# Designing an antibody Fv against a DUF2750 protein

The target is a DUF2750 domain-containing protein from Propionibacteriales.

Target sequence: MTVSAAQADAFYREVVEGRTVWTIRDDAGIPAPLDPFSELRAMPFWSREPRARRVVDTVAAYAGFRVDLPITLDVWCERWLPGLERDGLLVGVSWSGARATGYDTTPADMLRNLTARMPDPAGGGSTSA

Starting Fv, with each chain numbered sequentially: VH: QVQLQESGPELVKPGASVKISCKASGYTFTGYENSWVKQSNGKSLEWIGIILPLYGKTNYNQKFKGKATLTVDQASSTAYMQLNSLTSEDSAVYYCVRDEFKDFAFDYWGQGTTLTVSS VL: DIVLTQSPSSIYASLGERVTLTCKASQDIYNVVNWFQQKPGKSPKTLIYRANKLADGVPSRFSGGGSGQDYSLTISSLEFEDIGIYYCLQNFEYPITFGGGTRLEIK

Backbone model:
């Protein structure tokens, strides 16, 4: 198992559990640097606030960015993933390390991986309290 | 310049259906989203739902599931809202709105379509 | 559903006066707030998005502020054309919801 595959799996689990996705932004907006393998730009997301905060605290390229926007999972799947697909942007998955690198995937693949891990909303009838 | 041109006023009988159109111009239609808003009595506002024109994907306010159906025609850059099983409570002004997900912005509004449901 | 409470419900103010409207959310909405103006008999016009960003073509006398649950719209020097109803909305989570509006009149 590669480090990127393990990071991606942790991201999917944590997002489904936490129901929230985080990104970073400055006055110009959310960064979308070039993915080195696809020549597409990737917009970064994290499953937990501290994971994103570590990047802005330790990576010089992201000095001055803020971690101040949670996106609910429903809004992310319904608006953000389709919008990123439309705009030809990849999803940066839990970028980490000194250069803030990691796994970049298509929005379609992200949605498929999240959906595969979600409970079936139609199968149970009533929700538990 | 961005423009959302809605269809004209509708006077309909209870139980009928109506289809309101919203023609977009001055921008790439599939590059944005469309929300629909109901305004009752000249002040009370309710979000009906959103459609993503590129994919036809929708999300509805639970209050309007079964009442409203949102569609698009990409070729004509037109969004549509169909309202079914009309009652007097559906009498309102209906707005289409351009929505932008990265800025969370309702940035341009249509002129509104007045619907009167009268027996 | 996130409830937005606007106050005051009405403002009577003089030309040139500084006017401030408030919008309180039932939970943190992380600056995901629009403000829009509706003049009598007209369609809405968006003034502010993301709590404090001025929309294109909106006069600089309009500004937005606040954070967390508490947001405001300020008109620095009231003009006659500013008569109307001002609404906030949150676009943070579904369903998208609106405030009840603040009516602005000139003495």
């Amino acid at each position: 198992m590669t480090v990127s595959a393990a990071q991606a799996d942790a991201f999917y689990r944590e997002v489904v559990e936490g129901r929230t996705v985080w990104t970073i932004r400055d006055d110009a907006g959310i960064p979308a640097p070039l993915d080195p393998f696809s020549e597409l730009r990737a917009m970064p997301f994290w499953s937990r606030e501290p994971r994103a905060r570590r990047v802005v605290d330790t990576v010089a390229a992201y000095a001055g960015f803020r971690v101040d926007l949670p996106i609910t999972l429903d809004v992310w799947c319904e608006r953000w993933l389709p919008g990123l697909e439309r705009d030809g942007l990849l999803v940066g998955v839990s970028w980490s390390g000194a250069r803030a690198t990691g796994y970049d995937t298509t929005p379609a693949d992200m949605l498929r991986n999240l959906t595969a891990r979600m409970p079936d909303p139609a199968g149970g009838g009533s929700t538990s309290a | 310049q961005v423009q959302l041109q809605e269809s004209g006023p509708e006077l309909v009988k209870p139980g009928a259906s109506v289809k309101i159109s919203c023609k977009a111009s001055g921008y790439t239609f599939t590059g944005y989203e469309n929300s629909w808003v109901k305004q009752s009595n000249g002040k009370s506002l309710e979000w009906i739902g959103i459609i993503l024109p590129l994919y036809g994907k929708t999300n509805y306010n639970q209050k309007f599931k079964g009442k409203a159906t949102l569609t698009v025609d990409q070729a004509s850059s037109t969004a549509y809202m169909q309202l079914n099983s009309l009652t007097s409570e559906d009498s309102a002004v209906y707005y289409c709105v351009r929505d932008e997900f990265k800025d969370f912005a309702f940035d341009y509004w249509g002129q509104g379509t007045t619907l009167t449901v009268s027996s | 559903d996130i409830v937005l409470t606007q106050s005051p419900s009405s403002i009577y103010a003089s030309l040139g006066e500084r006017v401030t409207l408030t919008c309180k959310a039932s939970q943190d909405i992380y600056n995901v707030v629009n403000w829009f103006q509706q003049k009598p008999g007209k369609s809405p016009k968006t003034l502010i998005y993301r709590a404090n960003k001025l929309a294109d073509g909106v006069p600089s006398r309009f500004s937005g502020g606040g954070s967390g649950q508490d947001y405001s719209l300020t008109i620095s020097s009231l003009e006659f054309e500013d008569i109307g109803i001002y609404y906030c909305l949150q676009n943070f989570e579904y369903p998208i919801t609106f405030g009840g509006g603040t009516r602005l009149e000139i003495k």

All structures and binding effects here are computed predictions, not experimental measurements.

## Contacts with Arg25, Pro70 and Arg86

The first variant makes two edits, H:G31S and L:R50L (H: and L: mark the binder's heavy and light chains; unprefixed residues are the target's). H:Gly31 hydrogen-bonds to Arg86 through its backbone, and L:Arg50 lies near the like-charged Arg25. The predicted effect on binding is neutral, so the starting design remains the template. Serine keeps the backbone bond, while leucine only grazes Arg25. Removing the like charge brings no evident gain.

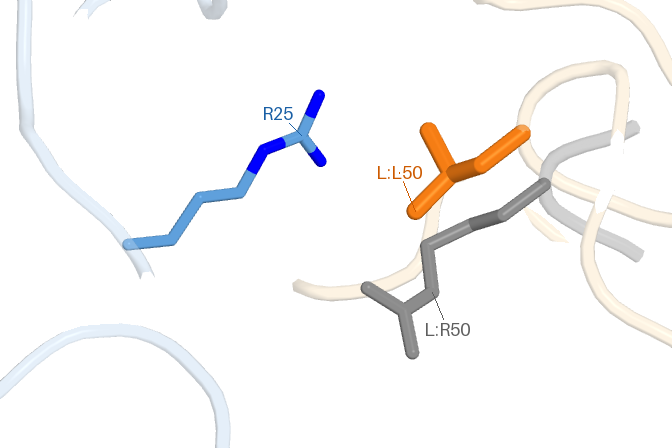
L:R50L beside Arg25, with the old side chain gray, the new one orange and target residues blue. In every panel, a dashed line is a polar contact in that particular model; the text counts only contacts that most of the models share.

Next, L:Y30R and L:Y94R replace tyrosines that rest against Pro70 and against Glu78 and Arg79, respectively. One would expect this variant to bind far more weakly than the template, and it is dropped. No reliable pose emerges. Lost aromatic packing, or a new positive charge near Arg79, may be responsible.

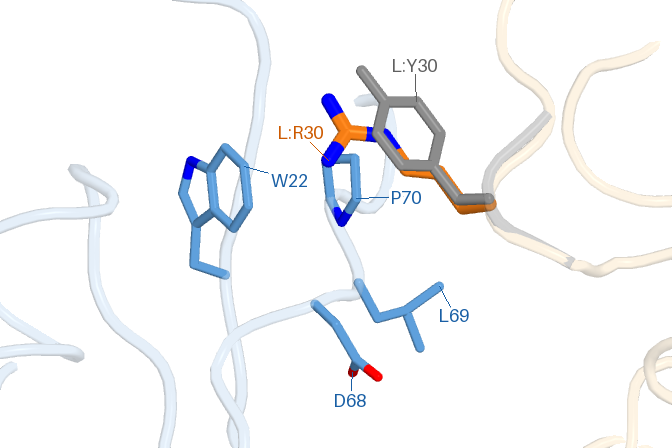
L:Y30R laid onto the template's pose, near Trp22, Asp68, Leu69 and Pro70.

L:F92Y adds a hydroxyl to a ring lying against Pro70 and Thr72. When it is introduced, the complex is predicted to be tighter, and the variant becomes the template. The tyrosine hydrogen-bonds to the backbone of Pro70, suggesting that this spot suits a ring with a polar tip.

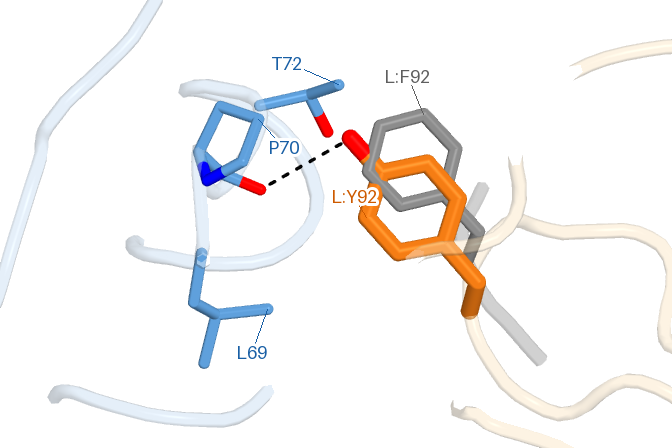
L:F92Y with Leu69, Pro70 and Thr72.

## The face bearing Arg79, Trp80 and Arg86

H:E33D shortens an acid that forms salt bridges with Arg79 and Arg86, while H:L54Y replaces a leucine lying against Arg86. The binder bearing both is predicted to stick better than the template, and both carry forward. H:Asp33 packs against Arg79 and bridges to it alone, H:Tyr54 lies against Arg86, and H:Asp103 gains a salt bridge with Arg25. Aromatic rings pair well with arginine, but either edit could account for the gain.

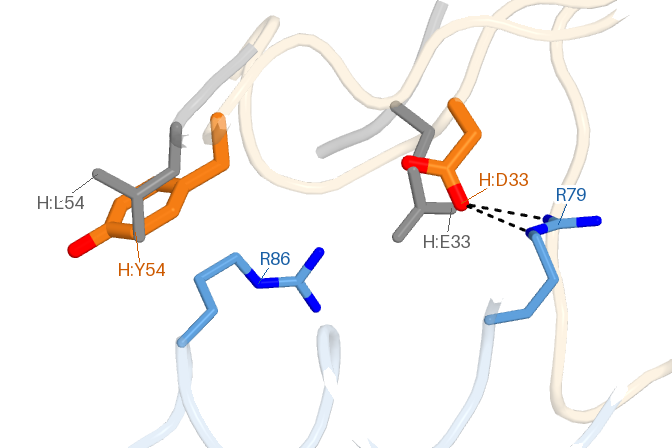
H:E33D and H:L54Y with Arg79 and Arg86.

The next variant combines H:T30V with H:F101W. H:Thr30 only brushes Arg86, whereas H:Phe101 sits against Arg79, Trp80 and Gly83. The computed effect on binding is strongly detrimental, and the template stands. H:Val30 makes a backbone hydrogen bond to Arg86 and the tryptophan also reaches Leu84, but H:Asp33 and H:Lys102 lose their packing on Arg79 and Trp80. The larger ring may disturb its neighbors, though the contacts do not explain so large a loss.

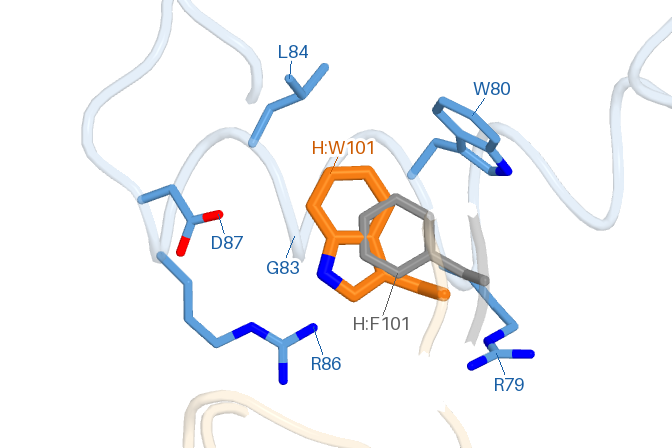
H:F101W among Arg79, Trp80, Gly83, Leu84, Arg86 and Asp87.

H:T58H, H:F101A, H:D103Q and L:N31M follow together. H:Thr58 has no lasting target contact, but the other edits remove the ring at Trp80, the acid paired with Arg25 and an asparagine touching Leu69. One would expect much weaker binding than with the template, which is retained. The variant has no dependable pose. Losing the ring and the salt bridge is a plausible cause, but their shares are unknown.

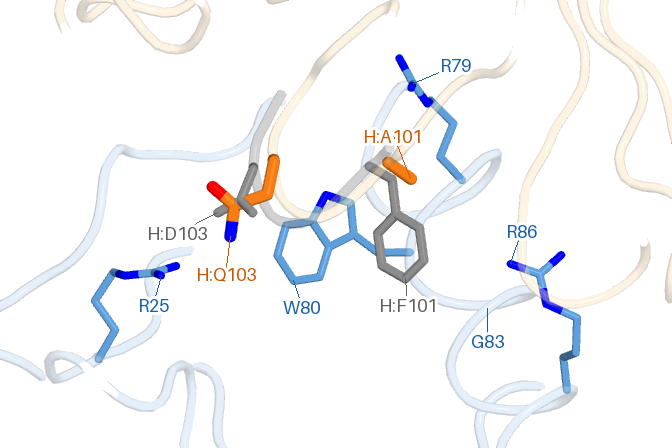
H:F101A and H:D103Q with Arg25, Arg79, Trp80, Gly83 and Arg86.

H:G31Q and H:K102R change a glycine that now scarcely reaches Arg86 and a lysine that packs against Trp80 and bonds to Arg25 through its backbone. With these edits, the modelled complex is tighter, giving a new template. H:Gln31 makes a backbone hydrogen bond to Arg86, and H:Asp33 regains its salt bridge there. H:Arg102 keeps the Arg25 bond and pairs with Asp87, which may outweigh its proximity to the positive Arg86.

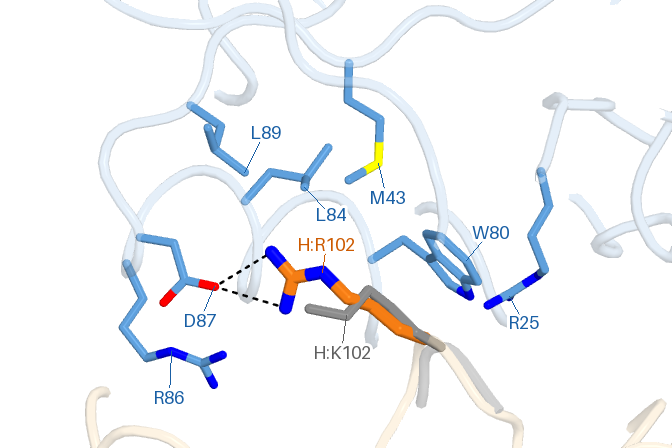
H:K102R with Arg25, Trp80, Arg86, Asp87 and neighboring target residues.

## The surface from Pro70 to Asp87

The next edits are H:I50D, H:L52N, H:N59Y and H:R102L. H:Ile50 and H:Leu52 pack against Arg79 and Pro82, H:Asn59 hydrogen-bonds to Glu78, and H:Arg102 pairs with Asp87. This binder is predicted to stick far worse than the template and is set aside. The pose shifts: H:Asp50 finds no steady partner, H:Asn52 makes only glancing contacts, and H:Asp33 loses Arg79. H:Tyr59 packs against Glu78 and H:Leu102 against Met43 and Trp80, apparently too little to replace the lost interactions.

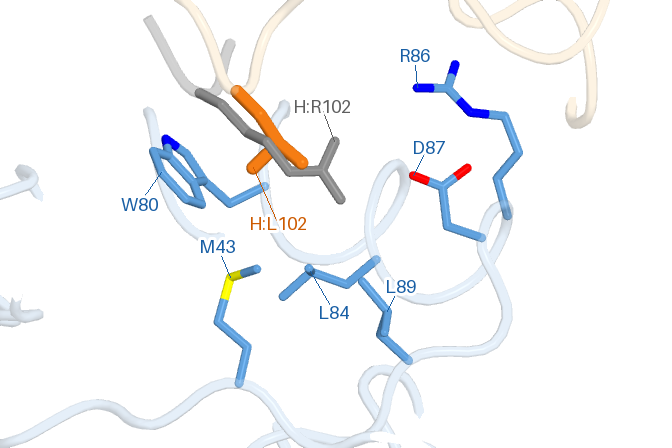
H:R102L with Met43, Trp80, Leu84, Arg86, Asp87 and Leu89.

H:Y54W, H:D99Y, L:Y30R and L:Y94W alter, in order, the ring against Arg86, an acid paired with Arg79, the ring against Pro70 and a ring now just touching Glu78 and Arg79. Their predicted effect on binding is severely detrimental, so none is kept. No credible pose is found. Losing the H:Asp99 salt bridge may matter, and L:Y30R recurs from another much weaker variant, but neither is tested alone.

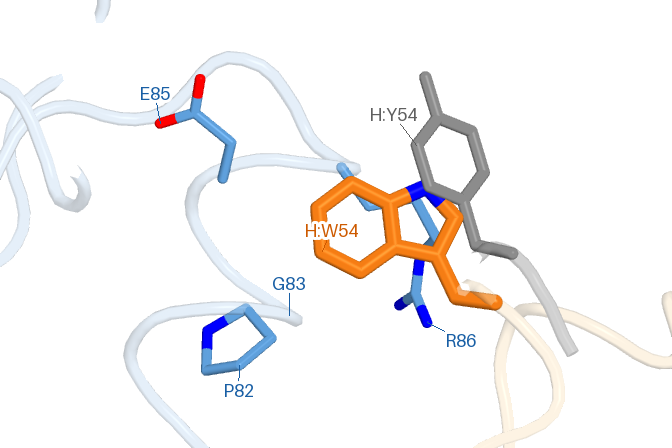
H:Y54W with Pro82, Gly83, Glu85 and Arg86.

L:E93K reverses the charge of a residue in slight contact with Thr72 and Val75. One would expect this variant to bind more weakly, and the template is unchanged. The lysine packs against Thr72, while Glu78 trades its hydrogen bond with H:Asn59 for a salt bridge with H:Lys57. That exchange may be unfavorable, but the contacts offer no clear explanation.

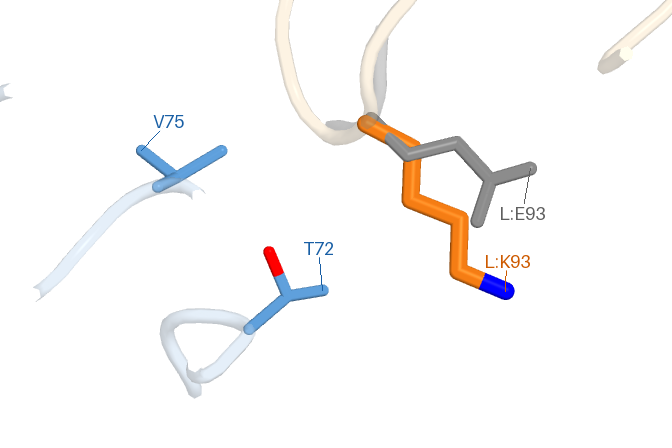
L:E93K beside Thr72 and Val75.

H:F101V, made alone, puts a small branched side chain in place of the ring against Arg79, Trp80 and Gly83. When it is introduced, the predicted complex is far weaker, so phenylalanine stays. The variant cannot be placed on the target with confidence. Valine probably cannot cover this patch, and the results with alanine and tryptophan, though accompanied by other edits, are consistent with a need for a ring of phenylalanine's size.

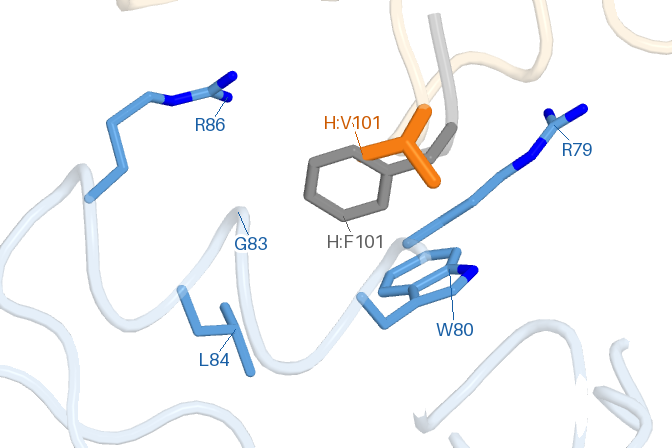
H:F101V with Arg79, Trp80, Gly83, Leu84 and Arg86.

Another variant joins H:Y54F, H:N59D, H:F104Y and L:Y94G. H:Tyr54 lies against Arg86, H:Asn59 bonds to Glu78, H:Phe104 contacts Leu69, Ile71 and Trp80, and L:Tyr94 grazes Glu78 and Arg79. The binder is expected to stick worse than the template and is not kept. H:Phe54 still meets Arg86, but H:Asp59 sits near the like-charged Glu78, H:Tyr104 retains only Trp80, and L:Gly94 makes no steady contact. Repulsion and reduced hydrophobic packing may both contribute.

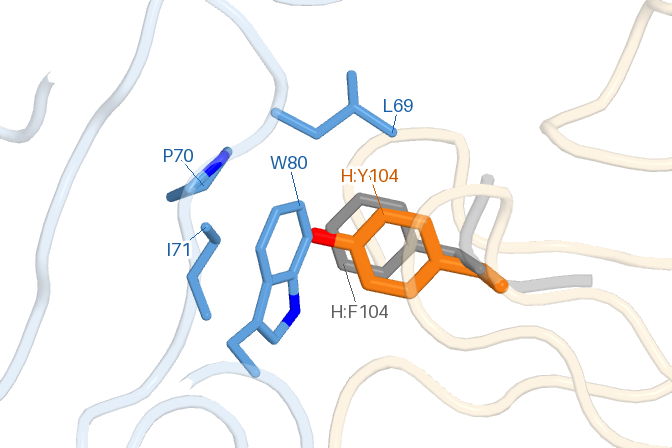
H:F104Y with Leu69, Pro70, Ile71 and Trp80.

H:I50R and H:R102N replace the isoleucine against Arg79 and the arginine paired with Asp87. The computed effect is strongly detrimental, leaving the template in place. No trustworthy pose results. An arginine could repel Arg79, and asparagine cannot form the Asp87 salt bridge. Both variants that alter these two positions together fare poorly, so their roles cannot be separated.

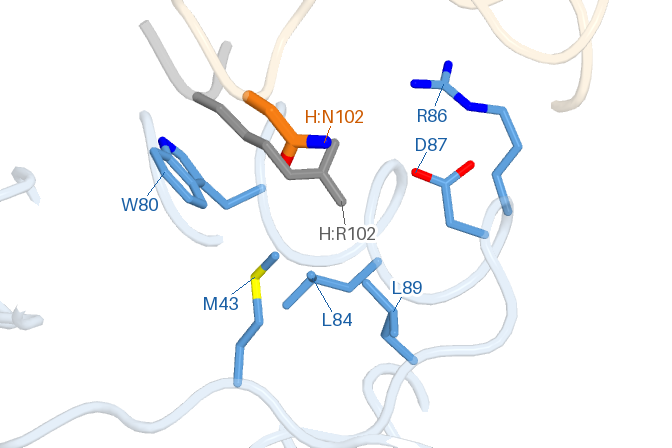
H:R102N with Met43, Trp80, Leu84, Arg86, Asp87 and Leu89.

## Arg86 and positions behind the contact surface

H:Q31G, H:A105L, H:F106M and L:I96F come next. Of the old residues, only H:Gln31 steadily contacts the target, through its backbone bond to Arg86. One would expect this variant to bind more tightly, and it becomes the template. Glycine keeps that bond, so the glutamine side chain appears dispensable. H:Leu105 and H:Met106 make no steady target contact, and L:Phe96 only brushes Val75 and Arg79. Elsewhere, L:Tyr92 gains a backbone bond to Thr72 and L:Tyr94 packs against Asp74, while H:Asp33 loses its bridge to Arg86. The benefit may come indirectly, from repositioned loops.

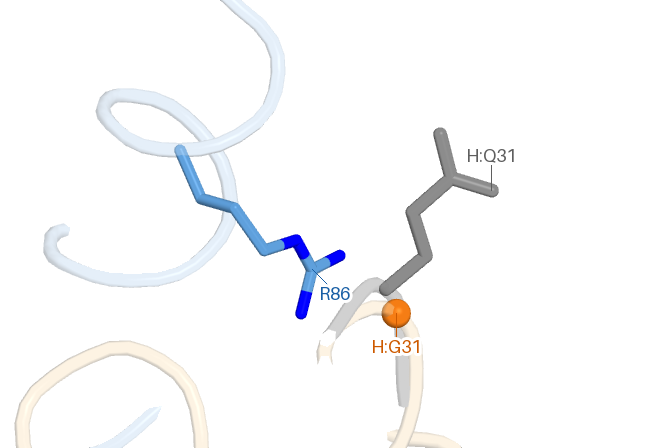
H:Q31G beside Arg86.

## What the predictions favor

This last variant is the best overall, with a confidently modelled interface and far better predicted binding than the start. It carries H:E33D, H:L54Y, H:K102R, H:A105L, H:F106M, L:F92Y and L:I96F.

Final sequence: VH: QVQLQESGPELVKPGASVKISCKASGYTFTGYDNSWVKQSNGKSLEWIGIILPYYGKTNYNQKFKGKATLTVDQASSTAYMQLNSLTSEDSAVYYCVRDEFRDFLMDYWGQGTTLTVSS VL: DIVLTQSPSSIYASLGERVTLTCKASQDIYNVVNWFQQKPGKSPKTLIYRANKLADGVPSRFSGGGSGQDYSLTISSLEFEDIGIYYCLQNYEYPFTFGGGTRLEIK

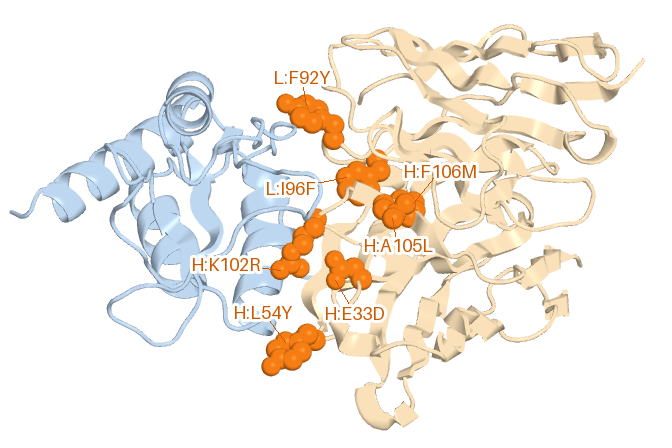
The final complex, with the target pale blue, the binder pale orange and side chains that differ from the start as orange spheres.

The predictions favor a hydrophobic center surrounded by matched charges. H:Phe101 covers Arg79, Trp80 and Gly83, with H:Phe104 also against Trp80. The acids H:Asp33 and H:Asp99 pair with Arg79, H:Asp103 with Arg25, and the basic H:Arg102 with Asp87. Aliphatic H:Ile50 and H:Leu52 meet Arg79 and Pro82, and neutral, polar H:Asn59 bonds to Glu78. Tyrosines line the rim: H:Tyr54 and H:Tyr55 at Arg86 and Pro82, L:Tyr30 and L:Tyr92 at Pro70, and L:Tyr94 near Glu78.

The single edits give the firmest guidance, favoring tyrosine at L:92 and disfavoring valine at H:101 and lysine at L:93. The combined edits suggest also avoiding other size changes at H:101, charges at H:50, arginine at L:30, an acid beside Glu78 and the removal of established salt bridges to Arg25 or Asp87.